Changing a minibinder against a DUF1667 domain protein

The target was a DUF1667 domain-containing protein from Lentisphaerota, possibly one domain of it, and the starting design was a 63-residue minibinder.

Target sequence: MKKALVCISCPMGCCLEAEISEQGEFLGLSGNHCARGAAYARQECLSPTRMVTALLPVPGIVTPLSVRTDKPLPKAQIFPCLEYLKTVKPSLPVRIGDIIVPDILNSGVNIIATRNLPSD

Starting design: SIYMYNNGVVMVLDNDFSNKKLWRKVVRLFKKLEKASGKEYKKLFKKFEKVAKKAIKEYEKEQ

Computed backbone of the complex, before any changes:
């Protein structure tokens, strides 16, 4: 199948067309003017990633803990990540930047706190 | 995309929803929730839930 992309690796913004097999193999690319465009297209086609933010319930209090991924999480792992986060019960106190879930689902991505929550 | 469960929320930062006005309202309320505490959180969450459910239903119709 064919996928149209706009390269974000340089200010030129090249319009790219990538071809991908039914098995998800990167077959080819056209429209790129540099190696960075080709690398960008291959990564986006094979391994799309997204930032995730969440509000996790904290046992015993009304105020939730706000968290986010510390870098984009592979898109295929977002739903499993959601299911895992349903089981997480953060302990107080928490400080901004604390790792709430290290290496979630063996993704290399951490879930970190984005607010302070004191123990009282 | 937005996923709500019990008293938790997961939001994926994505711009493919066509109703930009509704999406901006969801994001604005979510940012307020991130900073809210106690009674204020409960009040804002009820408002957020209503708007988010509308956005979820519209998004699903686009798919």
């Amino acid at each position: 199948m064919k996928k149209a992309l706009v390269c974000i690796s340089c200010p030129m913004g090249c319009c790219l067309e990538a071809e991908i097999s039914e098995q998800g193999e990167f077959l080819g690319l056209s429209g790129n003017h540099c190696a960075r465009g080709a690398a960008y297209a291959r990564q986006e086609c094979l391994s799309p990633t997204r930032m995730v933010t969440a509000l996790l319930p904290v046992p015993g209090i009304v105020t939730p803990l706000s968290v986010r991924t510390d870098k984009p999480l592979p898109k295929a792992q977002i739903f499993p990540c959601l299911e895992y986060l349903k089981t997480v019960k953060p302990s107080l106190p928490v400080r901004i930047g604390d790792i709430i879930v290290p290496d979630i689902l063996n993704s290399g991505v951490n879930i970190i706190a984005t607010r302070n929550l004191p123990s009282d | 995309s937005i996923y709500m469960y019990n008293n938790g929320v997961v939001m994926v930062l994505d711009n493919d929803f066509s109703n930009k006005k509704l999406w901006r309202k969801v994001v604005r309320l979510f940012k307020k929730l991130e900073k809210a505490s106690g009674k204020e959180y409960k009040k804002l969450f009820k408002k957020f839930e209503k708007v988010a459910k509308k956005a979820i239903k519209e998004y699903e119709k686009e798919q």

All structures and effects described here came from computational prediction, and none was measured.

The binder's second strand lay along a target strand, with binder V9, M11 and L13 making backbone hydrogen bonds to target L55, T53 and M51. Binder V10 rested against target A54 and L82, and V12 against R50 and I78. From the binder's first strand, Y3 reached target L82 and Y5 reached P57 and K86, while N7, in the turn between the strands, also met P57.

On the binder's first helix, F30 covered target T53, A54 and L55, L33 leaned on L55, and E34 hydrogen-bonded to T53 and R115. The following loop, A36 to G38, bonded to target R115 and T63, and the second helix set Y41 and K42 against target P64 and V62. Each variant was built from, and compared with, the incumbent, meaning the best design up to that point.

1. Y5→Q, F30→S and Y41→R together were predicted to be severely damaging. Binder Y5 had lain against target P57 and K86, F30 across T53 to L55, and Y41 on P64. The variant had no reliable pose from which to read new contacts. Replacing these aromatic rings with polar groups probably stripped away nonpolar packing, though no single change could be blamed.

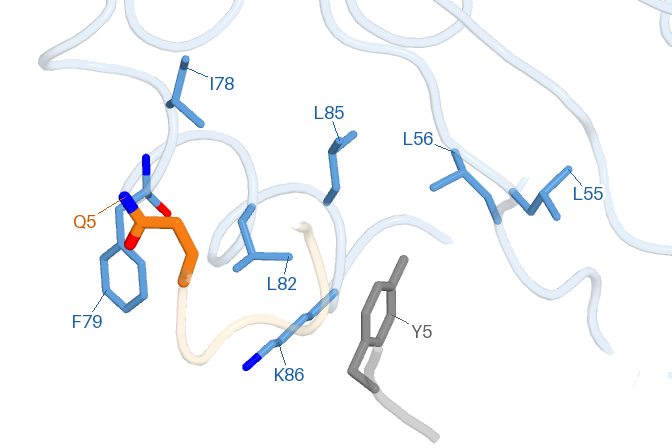
Y5→Q laid onto the incumbent's pose near target L82, L85 and K86, with the old side chain gray, the new one orange and target residues blue. Only one of the repeated predictions is pictured each time, with dashes for its possible hydrogen bonds; a bond that most other predictions lack is treated as absent in the text.

2. With V9→M, the modelled interaction became much weaker. Binder V9, on the second strand, had met target L55 through both backbone and side chain, whereas the methionine variant could not be placed with confidence. Methionine is also hydrophobic, but it is longer and lacks the branch near the backbone that helps valine favor a strand.

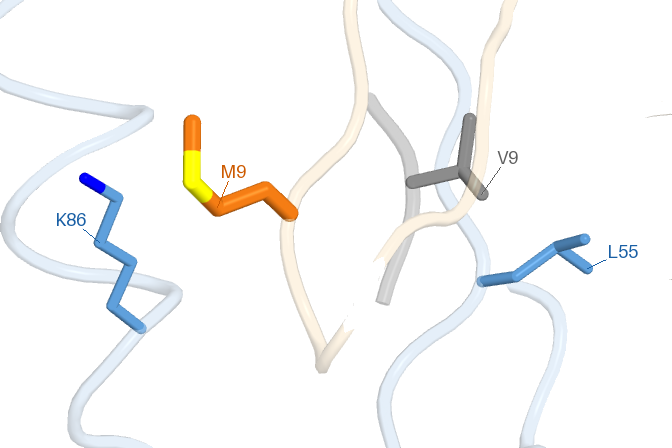
V9→M laid onto the incumbent's pose, with target L55 and K86.

3. V9→T was predicted to be very damaging. Threonine keeps valine's branched shape but trades a methyl for a hydroxyl, and no dependable binding arrangement emerged. Taken with the methionine result, this suggested that the spot beside target L55 needed both a compact shape and a nonpolar surface.

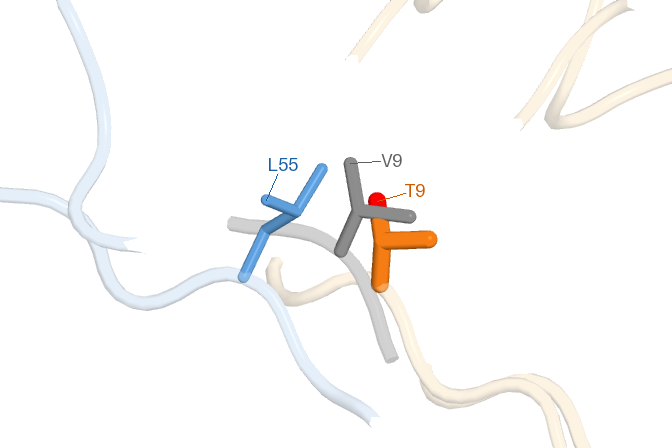
V9→T beside target L55.

4. G8→I made the modelled interaction weaker. At the start of the binder's second strand, glycine had only grazed target L55 and P57, while isoleucine pressed against L56, L85 and K86. Elsewhere, however, binder L13 lost its backbone bond to target M51, and F30 lost contact with A54. The added bulk may have shifted the binder out of its seat, so new local packing did not mean a better interface.

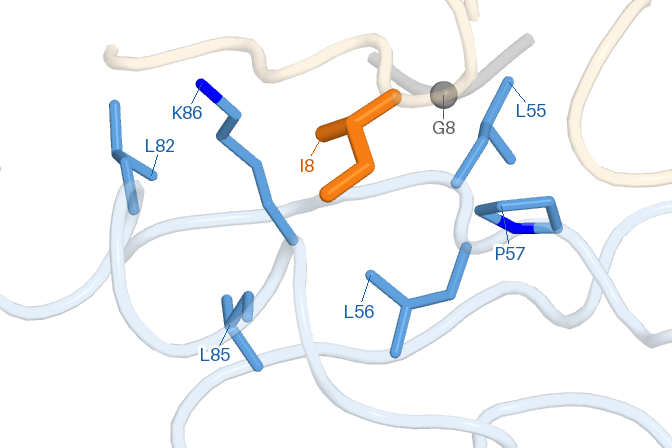
G8→I among target L56, P57, L85 and K86.

5. The prediction for V9→P was a far weaker interaction. Valine had paired with the backbone of target L55, and the proline variant found no convincing pose. Proline has no amide hydrogen to donate and fits poorly within a paired strand, which plausibly added a backbone problem to the loss of valine's fit.

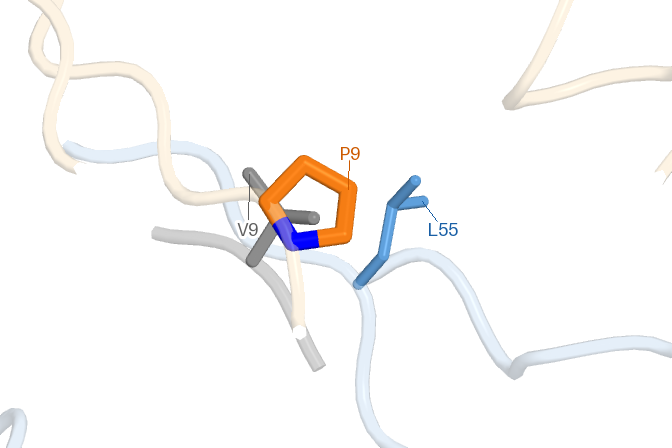
V9→P next to target L55.

6. Combining V9→L, M11→Y and G38→L was predicted to be damaging. Binder V9 and M11 had paired with target L55 and T53, and the backbone of loop residue G38 had bonded to T63. The variant's placement was uncertain. Every replacement was bulkier, so crowding was a possible cause, but their effects could not be separated.

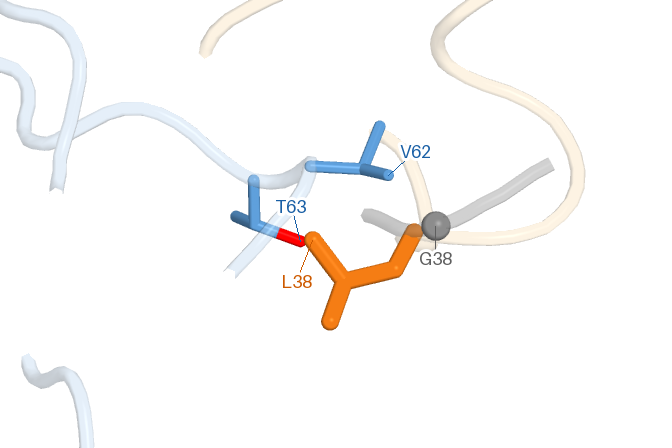
G38→L laid onto the incumbent's pose, with target V62 and T63.

7. The modelled interaction weakened sharply with V10→F, L13→Y and G38→V. Binder V10 had nestled against target A54 and L82, L13 had bonded to the M51 backbone, and G38 to T63. No trustworthy pose remained. Phenylalanine may have overfilled the space at position 10, or valine may have resisted a loop shape that glycine allowed.

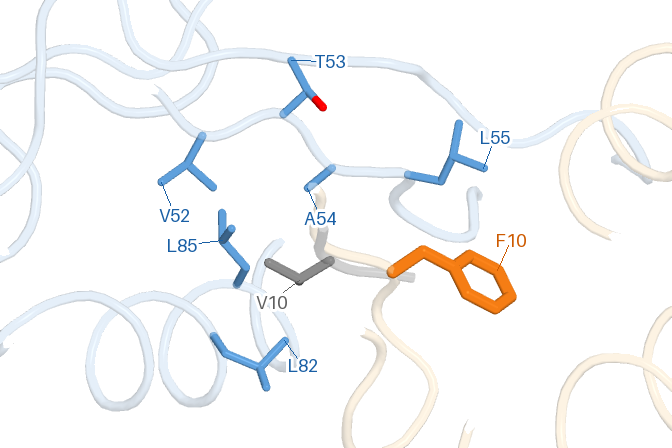
V10→F with target V52, A54, L82 and L85.

8. N7→K was predicted to be advantageous. In the binder's turn, asparagine had rested on target P57, whereas lysine only brushed L55 and P57. The contacts did not explain the gain, though they suggested that close packing here was dispensable. This variant became the incumbent, carrying K7 forward.

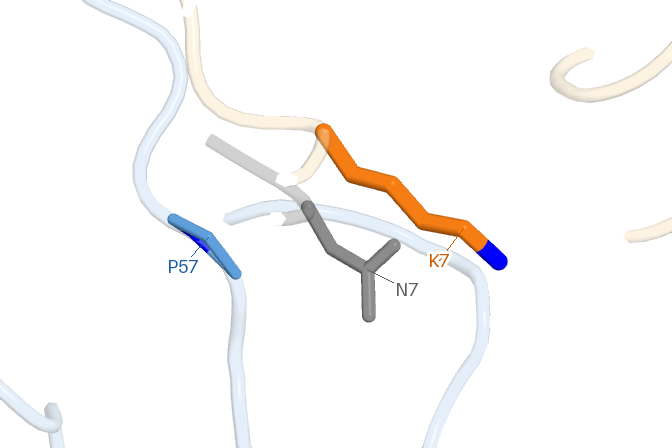
N7→K near target P57.

9. After V12→D, the modelled interaction was far weaker. Binder V12, on the second strand, had sat against target R50 and I78, and the aspartate variant yielded no reliable complex. A nearby arginine might seem to invite an acid, but aspartate is a poor strand former, and sheltering its charge beside I78 would probably be costly.

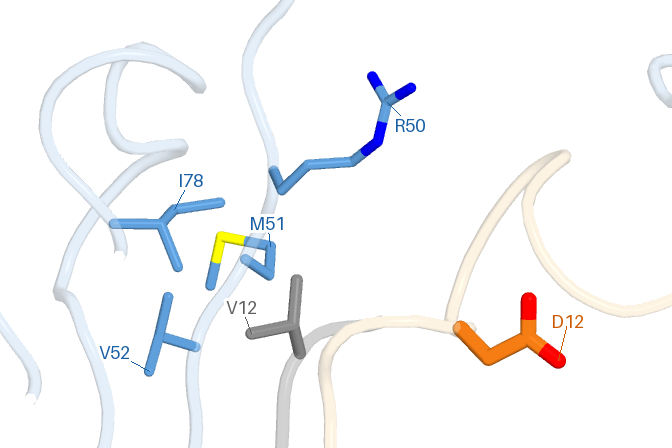
V12→D laid onto the incumbent's pose, with target R50, V52 and I78.

10. Y3→F, V9→I and S37→D were jointly predicted to be highly damaging. In the incumbent, binder Y3 lay on target F79 and L82, V9 paired with L55, and S37 touched T63 and hydrogen-bonded to R115. The variant could not be confidently positioned. Two changes looked conservative, but position 9 had already appeared sensitive, and the missing tyrosine hydroxyl or the new loop charge could also have contributed.

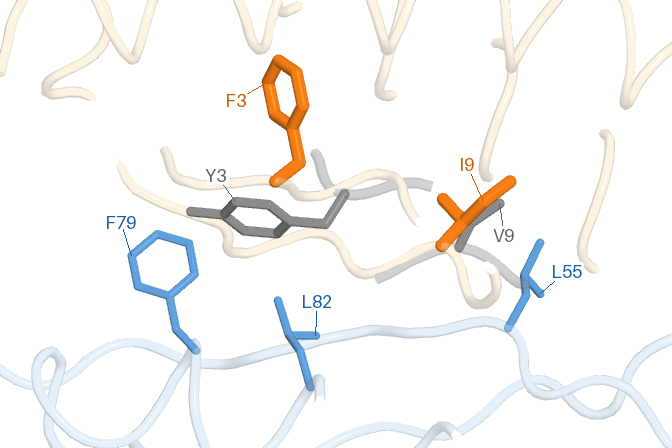
V9→I and Y3→F with target L55, F79 and L82.

11. With I2→V, M11→L and L13→P, the modelled interaction grew stronger. Binder position 2 had no lasting target contact before or after. L11 kept methionine's backbone pairing with target T53 and added a further backbone-mediated bond to it. P13, just past the strand, gave up leucine's backbone bond and packing with M51 and only skimmed R50 and M51, while binder V12 gained contact with target V52. The strand may have settled more snugly, although no change could be credited alone. All three entered the new incumbent.

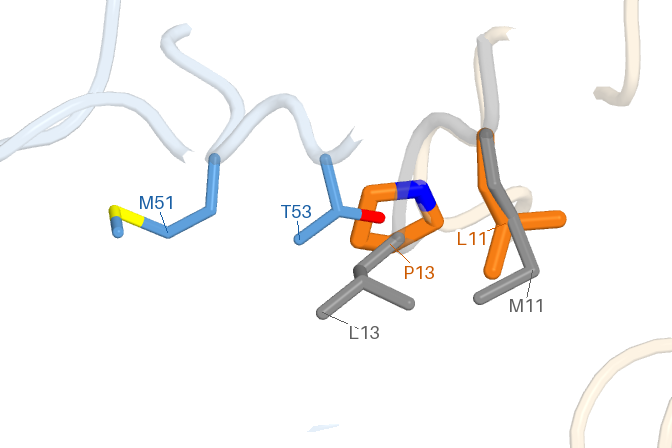
M11→L and L13→P with target T53 and M51.

12. L11→G with K42→E was predicted to be strongly damaging. Binder L11 had bonded to target T53, while K42, on the second helix, had been only marginally in touch with V62. The variant lacked a credible pose. Glycine can still make backbone bonds, but its flexibility may have loosened the strand. The charge reversal at position 42 could not be ruled out either.

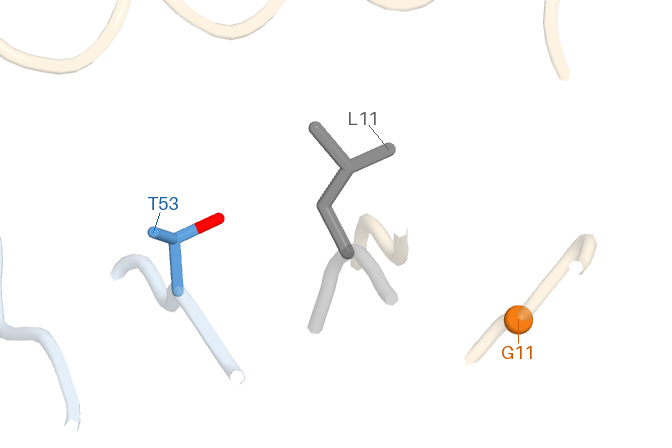
L11→G laid onto the incumbent's pose beside target T53.

13. K7→G and K31→R strengthened the modelled interaction. Binder G7, like the lysine before it, made only glancing contact with target L55 and P57. On the first helix, K31 had no consistent target contact, and R31 just reached T53. Such faint contacts explained little. Glycine may have eased the turn, but it was not tested separately. The variant took over as incumbent with both changes.

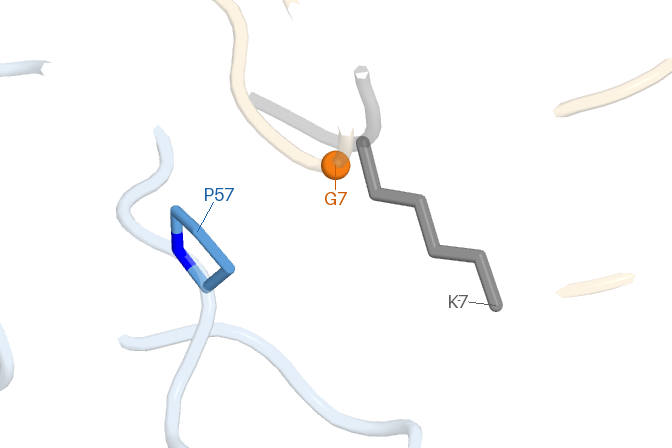
K7→G near target P57.

14. A much weaker interaction was modelled for Y3→V with E34→M. Binder Y3 had covered target F79 and L82, and E34 had rested on S66 with a backbone-mediated bond to R115. No firm pose was obtained. Valine was probably too short to replace the ring, and methionine removed a charge from polar surroundings, so either could have been responsible.

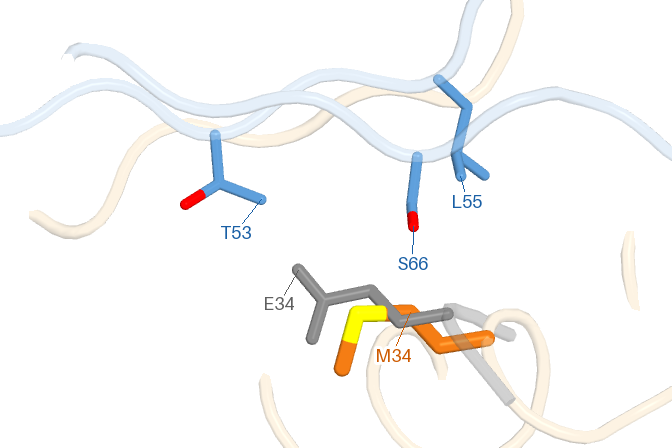
E34→M with target T53, L55 and S66.

15. Y5→K and L33→P were predicted to do severe damage together. Binder Y5 had spanned target P57, L82 and K86, and L33 had leaned on L55. The variant's position was unresolved. Lysine would bring a positive charge near target K86 in place of a broad ring, while proline would likely distort the binder's first helix.

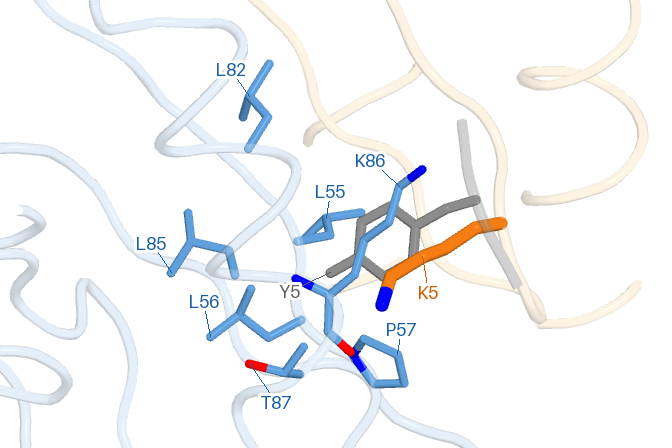
Y5→K with target P57, L82, L85 and K86.

16. N15→L, L33→A and K42→I left the modelled interaction far weaker. In the incumbent, binder loop residue N15 hydrogen-bonded to target Y40 and E44, L33 met L55, and K42 met V62. Again no dependable pose emerged. Leucine cannot form asparagine's side-chain hydrogen bonds and alanine offers little packing, but the cost of each change remained unknown.

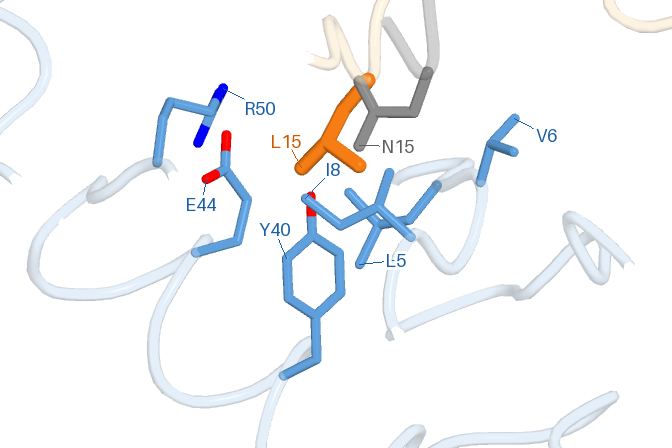
N15→L with target Y40, E44 and R50.

The best design overall was variant 13, which differed from the start by I2→V, N7→G, M11→L, L13→P and K31→R. It had a confidently modelled interface and was predicted to interact far more strongly than the starting design.

Final design: SVYMYNGGVVLVPDNDFSNKKLWRKVVRLFRKLEKASGKEYKKLFKKFEKVAKKAIKEYEKEQ

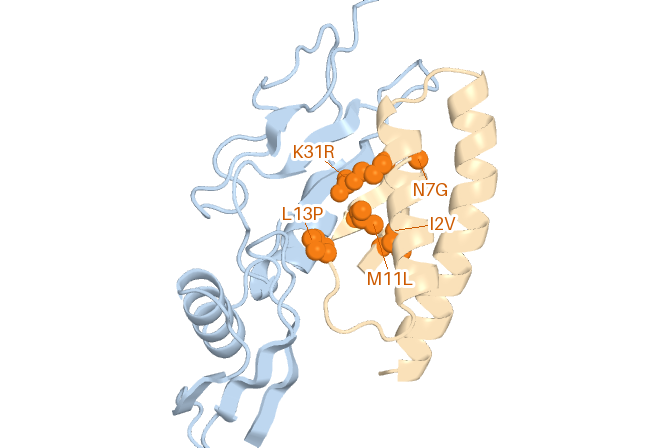
The whole final complex, with the target pale blue, the binder pale orange and side chains that differ from the start as orange spheres.

For this target, the predictions favored a binder strand paired with target T53 and L55 and lined with modest nonpolar side chains. The clearest preferences, from single changes, were valine at binder position 9 over methionine, threonine or proline, valine at 12 over aspartate, and glycine at 8 over isoleucine. The best model also had V10 against target A54 and L82, and leucine at 11.

Around that strand, the evidence came from combined changes and was less specific. It favored keeping aromatic Y3 and Y5 against the target helix bearing F79, L82 and K86, and hydrophobic F30, L33 and Y41 around target L55. Polar N15 served target Y40 and E44, while binder E34 to G38, with small residues in the loop, served T63 and R115. Predicted gains came from the strand's flanks and from sets of changes that preserved its central pairing. The predictions argued against crowding or charging that strand, putting proline within it, and shrinking the hydrophobic side chains around it.